The target is the SET domain of human PR domain zinc finger protein 12: AEVIIAQSSIPGEGLGIFSKTWIKAGTEMGPFTGRVIAPEHVDICKNNNLMWEVFNEDGTVRYFIDASQEDHRSWMTYIKCARNEQEQNLEVVQIGTSIFYKAIEMIPPDQELLVWYG

The starting binder is a nanobody: DVQLVESGGGLVQPGGSLRLSCAASGRTSSIHRAGWFRQAPGKEREFIGAISWSDGITYYALSEKGRFTISRDNSKNTLYLQMNSLRPEDTAVYYCAATKSKLVPITEHYDYWGQGTLVTVSS

The site includes target strand residues M51, W52, E53, F55 and F64, which set a carboxylate among hydrophobic side chains. It also takes in a helix and loop spanning V42 to L50, a strand from V92 to Q94, C81, and the terminal W116, Y117 and G118. Numbering is sequential along each chain, not by an antibody scheme.

All structures and effects come from structure prediction, and nothing is measured in a laboratory. Each trial modifies the parent sequence, meaning the best nanobody so far, and is compared with it. The starting design has no reliable pose.

## Trial 1: L103Y

With L103Y in CDR3, predicted affinity falls. A larger, more polar aromatic replaces leucine, but neither version docks reliably, so contacts cannot explain the loss.

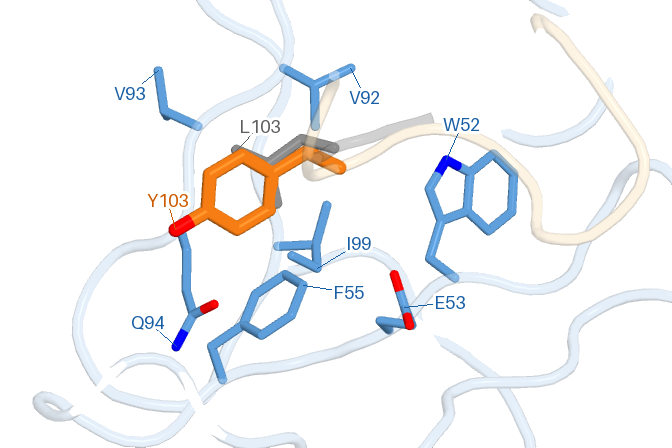
L103Y near target F55, V92 and Q94, with the old side chain gray, the new one orange and target residues blue. Here and below, any dashes link polar atoms that lie close in one sampled model; the text follows the consensus of the predictions, so the two can differ.

## Trial 2: P105M

P105M in CDR3 leaves predicted affinity essentially unchanged. The flexible methionine lies against target L50 and W52, but this hydrophobic contact brings no clear advantage, and proline stays.

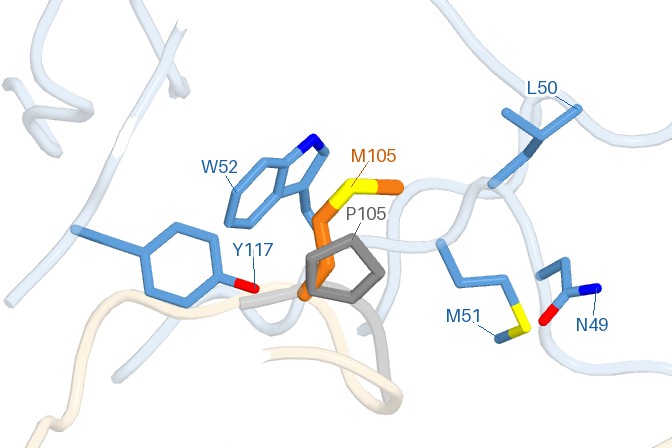
P105M beside target L50 and W52.

## Trial 3: D55L, V104G, P105G, H109P

Combining D55L in CDR2 with V104G, P105G and H109P in CDR3 is computed to be unfavorable. Adjacent glycines may loosen the loop, though there is no dependable pose to interpret.

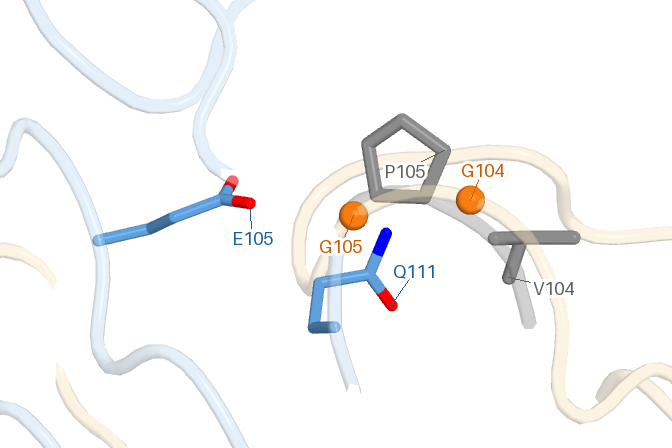
P105G and V104G with target E105 and Q111, the old binder overlaid on the new pose.

## Trial 4: V104A

Predicted affinity rises with V104A in CDR3. The nanobody now adopts a defined pose, with alanine against target Y117. A methyl group probably fits beside this ring more easily than branched valine does. The variant becomes the parent sequence.

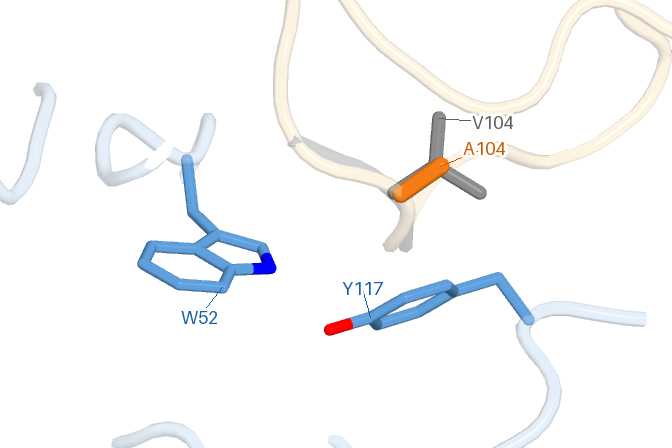
V104A beside target W52 and Y117.

## Trial 5: Y59F

The modelled interface deteriorates with Y59F in CDR2. Tyrosine contacts target I44 and F64 and hydrogen-bonds to target E53. Phenylalanine lacks only the hydroxyl, yet the pose becomes uncertain, suggesting that this bond helps anchor the current parent sequence.

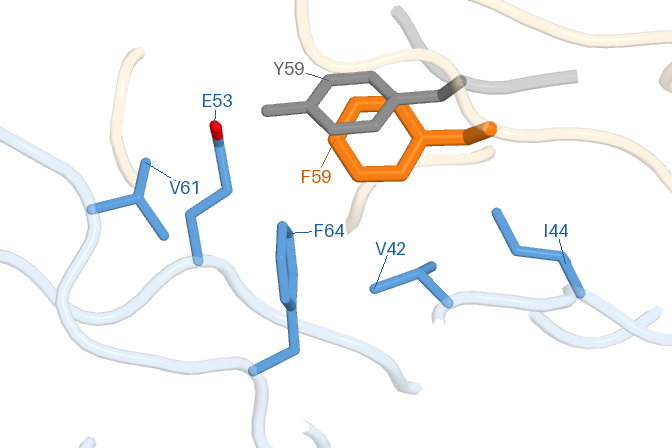
Y59F near target I44, E53 and F64.

## Trial 6: T99V, T107G, D111G

Together, T99V, T107G and D111G in CDR3 increase predicted affinity. Positions 99 and 111 previously lack steady contacts; now valine meets target Y117 and glycine forms a main-chain hydrogen bond with target G118. Position 107 gives up its bond to the target N48 backbone and only grazes N49.

Elsewhere, binder S101 gains a backbone bond to target Y117, while binder E46 loses its salt bridge to target K46. The grip seems to shift toward the target's terminal residues. All three substitutions are kept, their separate shares unresolved here.

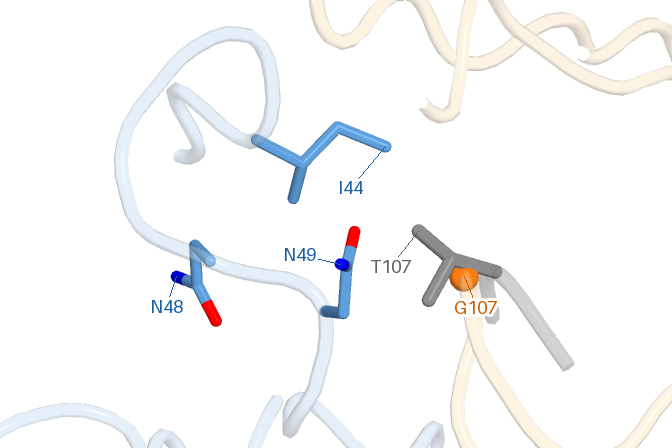
T107G near target I44, N48 and N49.

## Trial 7: H109E

Predicted affinity decreases with H109E in CDR3. Glutamate touches target C81 and Y117 as histidine does, but binder V99 loses its contact with that tyrosine and binder S101 its bond. A carboxylate may be poorly accommodated against these largely nonpolar groups.

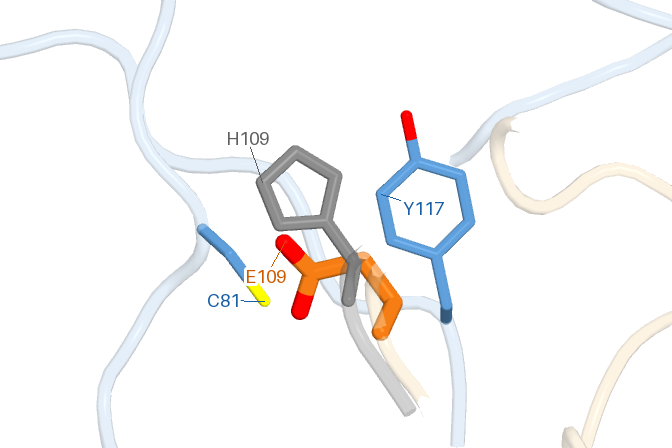
H109E beside target C81 and Y117.

## Trial 8: H32Y, S52R, K100S, K102S

With H32Y in CDR1, S52R in CDR2, and K100S and K102S in CDR3, the modelled interface improves. Positions 32 and 52, scarcely engaged before, now offer target E53 a hydrogen bond and a salt bridge, both well suited to a carboxylate. Binder S100 adds a bond to the target Y117 backbone, and the serines retain the lysines' contacts with target G118 and F55. The set is carried forward, with no single member credited.

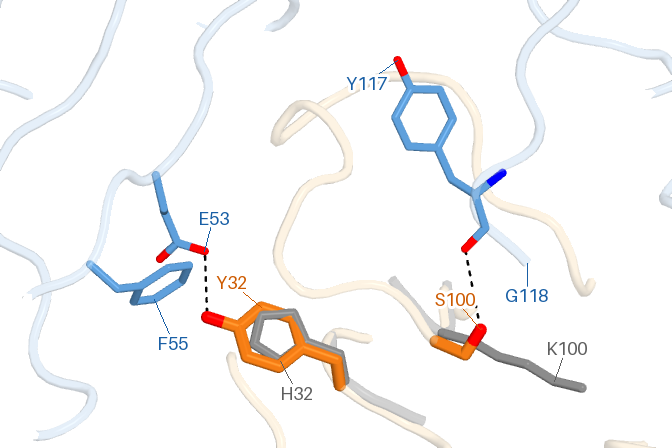
K100S and H32Y with target E53, F55, Y117 and G118.

## Trial 9: H109G

H109G in CDR3 is computed to be favorable and is retained. Where histidine rests on target C81 and Y117, glycine merely brushes them. Binder S100 takes over from G111 in bonding to the target G118 backbone, so removing the side chain may let the loop settle better.

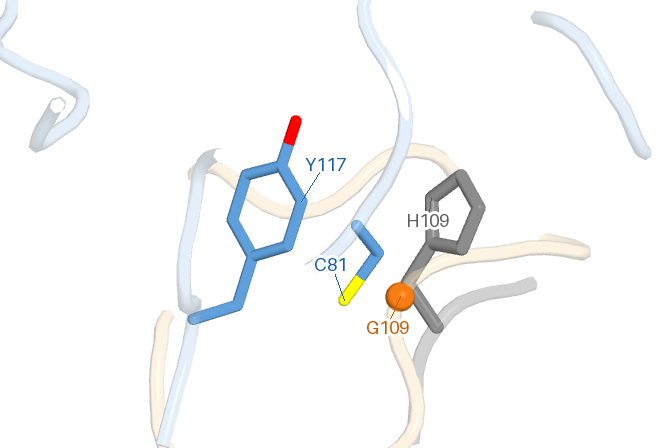
H109G beside target C81 and Y117.

## Trial 10: Y32R

Y32R in CDR1 makes predicted affinity fall. Tyrosine's hydrogen bond to target E53 disappears, and arginine finds no steady partner despite its complementary charge. Binder S100 also loses its bonds to target Y117 and G118. Donor placement appears to matter more here than charge.

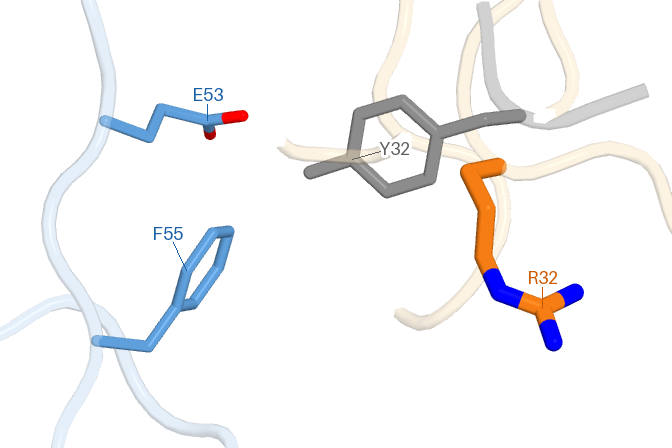
Y32R near target E53 and F55.

## Trial 11: G111E

Predicted affinity falls sharply with G111E in CDR3. Glycine only skims target W116 and G118, whereas glutamate presses on the tryptophan, and binder V99 and S100 lose interactions with target Y117. The added bulk and charge probably displace the loop.

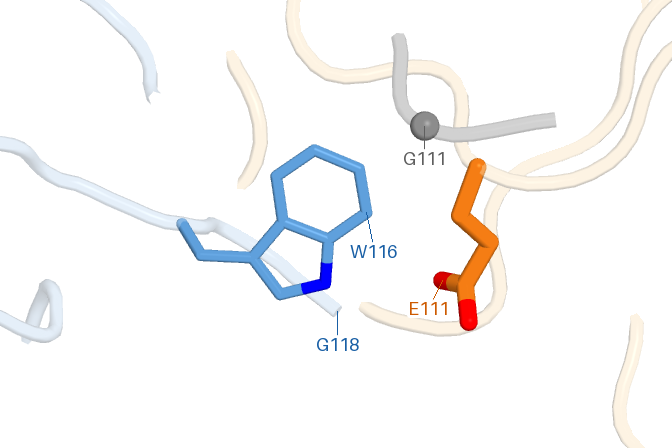
G111E beside target W116 and G118.

## Trial 12: S100R, A104L, P105G, E108K

Under S100R, A104L, P105G and E108K, all in CDR3, the modelled interface deteriorates severely. The original residues engage target L50, W52, Y117 and G118; the variant has no trustworthy pose. Crowding at position 104 would fit the earlier preference for alanine, but the cause is not isolated.

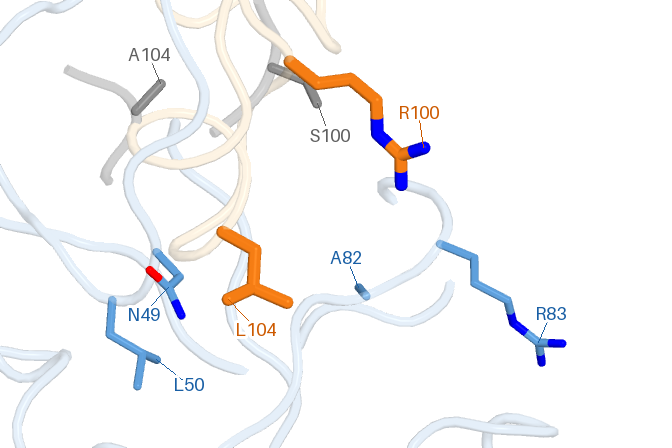
A104L and S100R with target N49, L50, A82 and R83, the old binder overlaid on the new pose.

## Trial 13: Y59K, G109N, Y112S

Y59K in CDR2, with G109N and Y112S in CDR3, is computed to be strongly unfavorable. Lysine touches target I44 in place of tyrosine's partners N48, E53 and F64. Asparagine restores bulk against target C81 and Y117, and serine hardly reaches target G118, which the larger tyrosine contacts. Binder Y32 and R52 also lose their bonds to target E53, suggesting a disturbance well beyond the substituted positions.

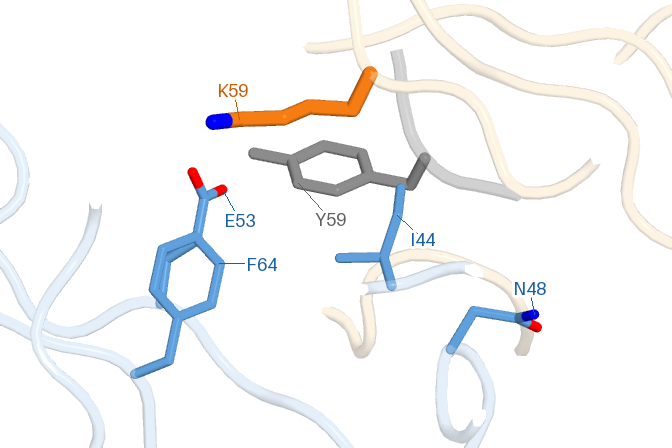
Y59K near target I44, N48, E53 and F64.

## Trial 14: S100R

Alone, S100R in CDR3 leaves predicted affinity about level. Arginine loses serine's bond to the target Y117 backbone but preserves the packing and main-chain bond with G118, which may explain the tolerance. This substitution by itself is therefore unlikely to account for trial 12. Serine stays.

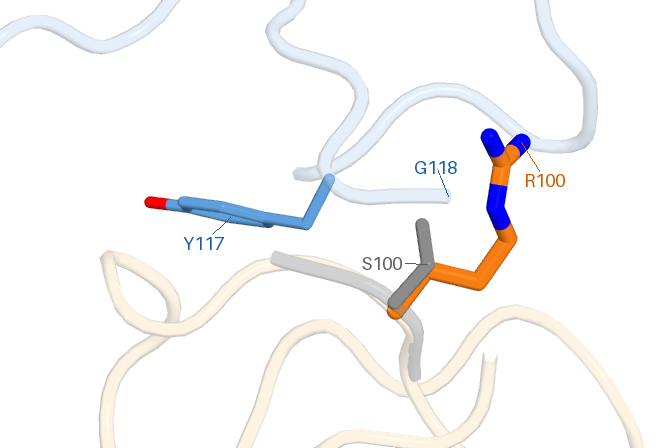
S100R beside target Y117 and G118.

## Trial 15: R52Y, V99G, P105F

Predicted affinity decreases steeply when R52Y in CDR2 joins V99G and P105F in CDR3. The replaced residues supply a salt bridge to target E53 and nonpolar contacts with target W52 and Y117. No reliable pose remains, perhaps because both anchors are disturbed at once.

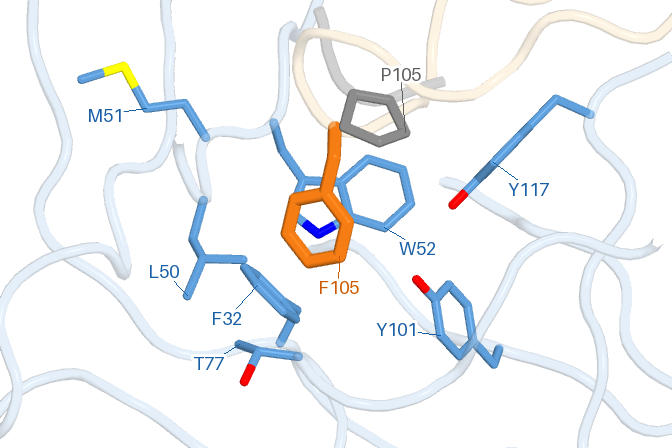
P105F near target L50, W52 and Y117.

## Trial 16: I106L

The modelled interface improves with I106L in CDR3, which enters the parent sequence. Leucine keeps the main-chain bond to target M51 and the contact with F64, but sheds isoleucine's packing against N48 and M51. Binder Y59 trades its bond to target E53 for contact with V42, and the binder Y60 backbone gains a bond to target D43. Moving the side-chain branch outward may allow this reseating.

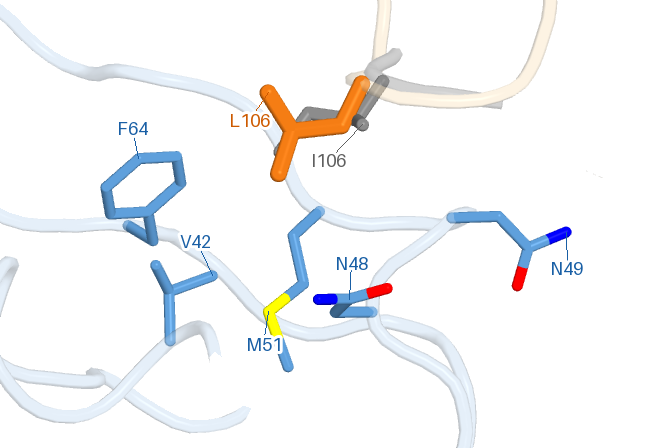
I106L near target N48, M51 and F64.

## Trial 17: G107T

Restoring threonine through G107T in CDR3 is computed to be unfavorable. Threonine still bonds to the target N49 backbone and adds contact with target I44, but binder Y60 loses its bonds to target D43 and N48. Glycine probably lets the neighboring framework sit better, and may have contributed in trial 6.

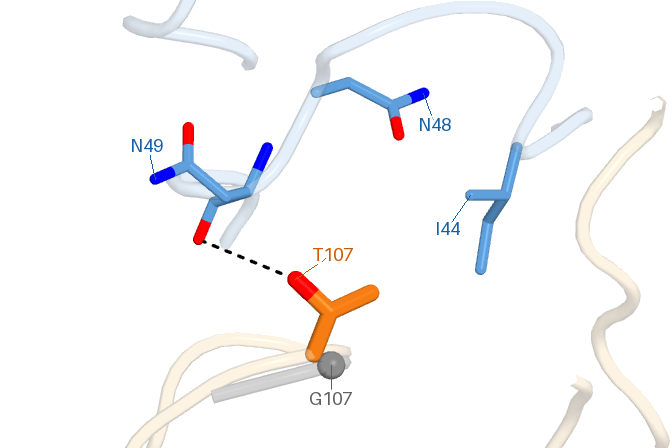
G107T near target I44, N48 and N49.

## Trial 18: Y32R, D55L, P105G

With Y32R, D55L and P105G, one in each CDR, predicted affinity falls markedly. The pose becomes indeterminate. In the parent sequence, D55 has no steady contact, whereas Y32 bonds to target E53 and P105 lies against target W52 and Y117. Y32R is unfavorable alone, and losing proline's rigid ring may compound the effect.

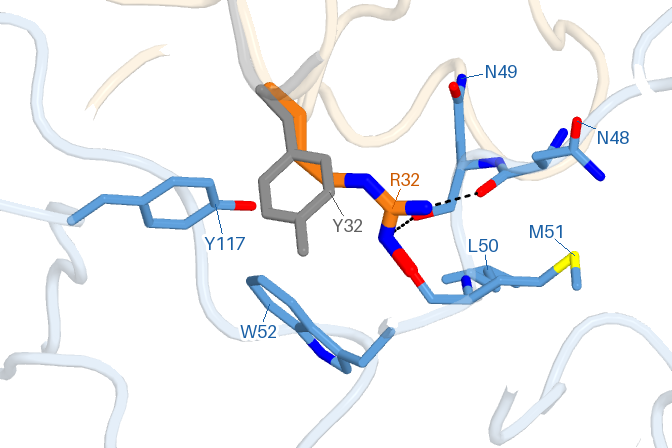
Y32R with target N48 to W52 and Y117, the old binder overlaid on the new pose.

## What the target asks of a binder

The best design is that of trial 16, far above the start in predicted affinity, with a moderately confident modelled interface: DVQLVESGGGLVQPGGSLRLSCAASGRTSSIYRAGWFRQAPGKEREFIGAIRWSDGITYYALSEKGRFTISRDNSKNTLYLQMNSLRPEDTAVYYCAAVSSSLAPLGEGYGYWGQGTLVTVSS

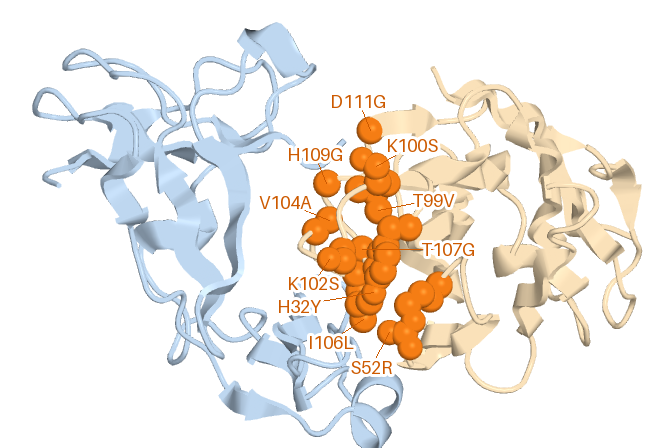
The final complex, with the target pale blue, the binder pale orange and side chains that differ from the start as orange spheres.

The predictions favor well-placed donors and positive charges around target E53, supplied by binder Y32, R33 and R52. They also favor compact nonpolar groups against target Y117, supplied by binder V99, A104 and P105. Binder L103 covers target F55 and V92 to Q94, while binder L106 and Y59 meet target F64. Hydrogen bonds from the CDR3 backbone to target N49, M51, W52 and Y117 tie the loop down.

Glycine is preferred at binder positions 107, 109 and 111, where the larger side chains tested add local contact yet lower predicted affinity. The models also argue against arginine at 32, phenylalanine at 59, tyrosine at 103 and extra bulk at 104, whereas position 100 accepts either serine or arginine.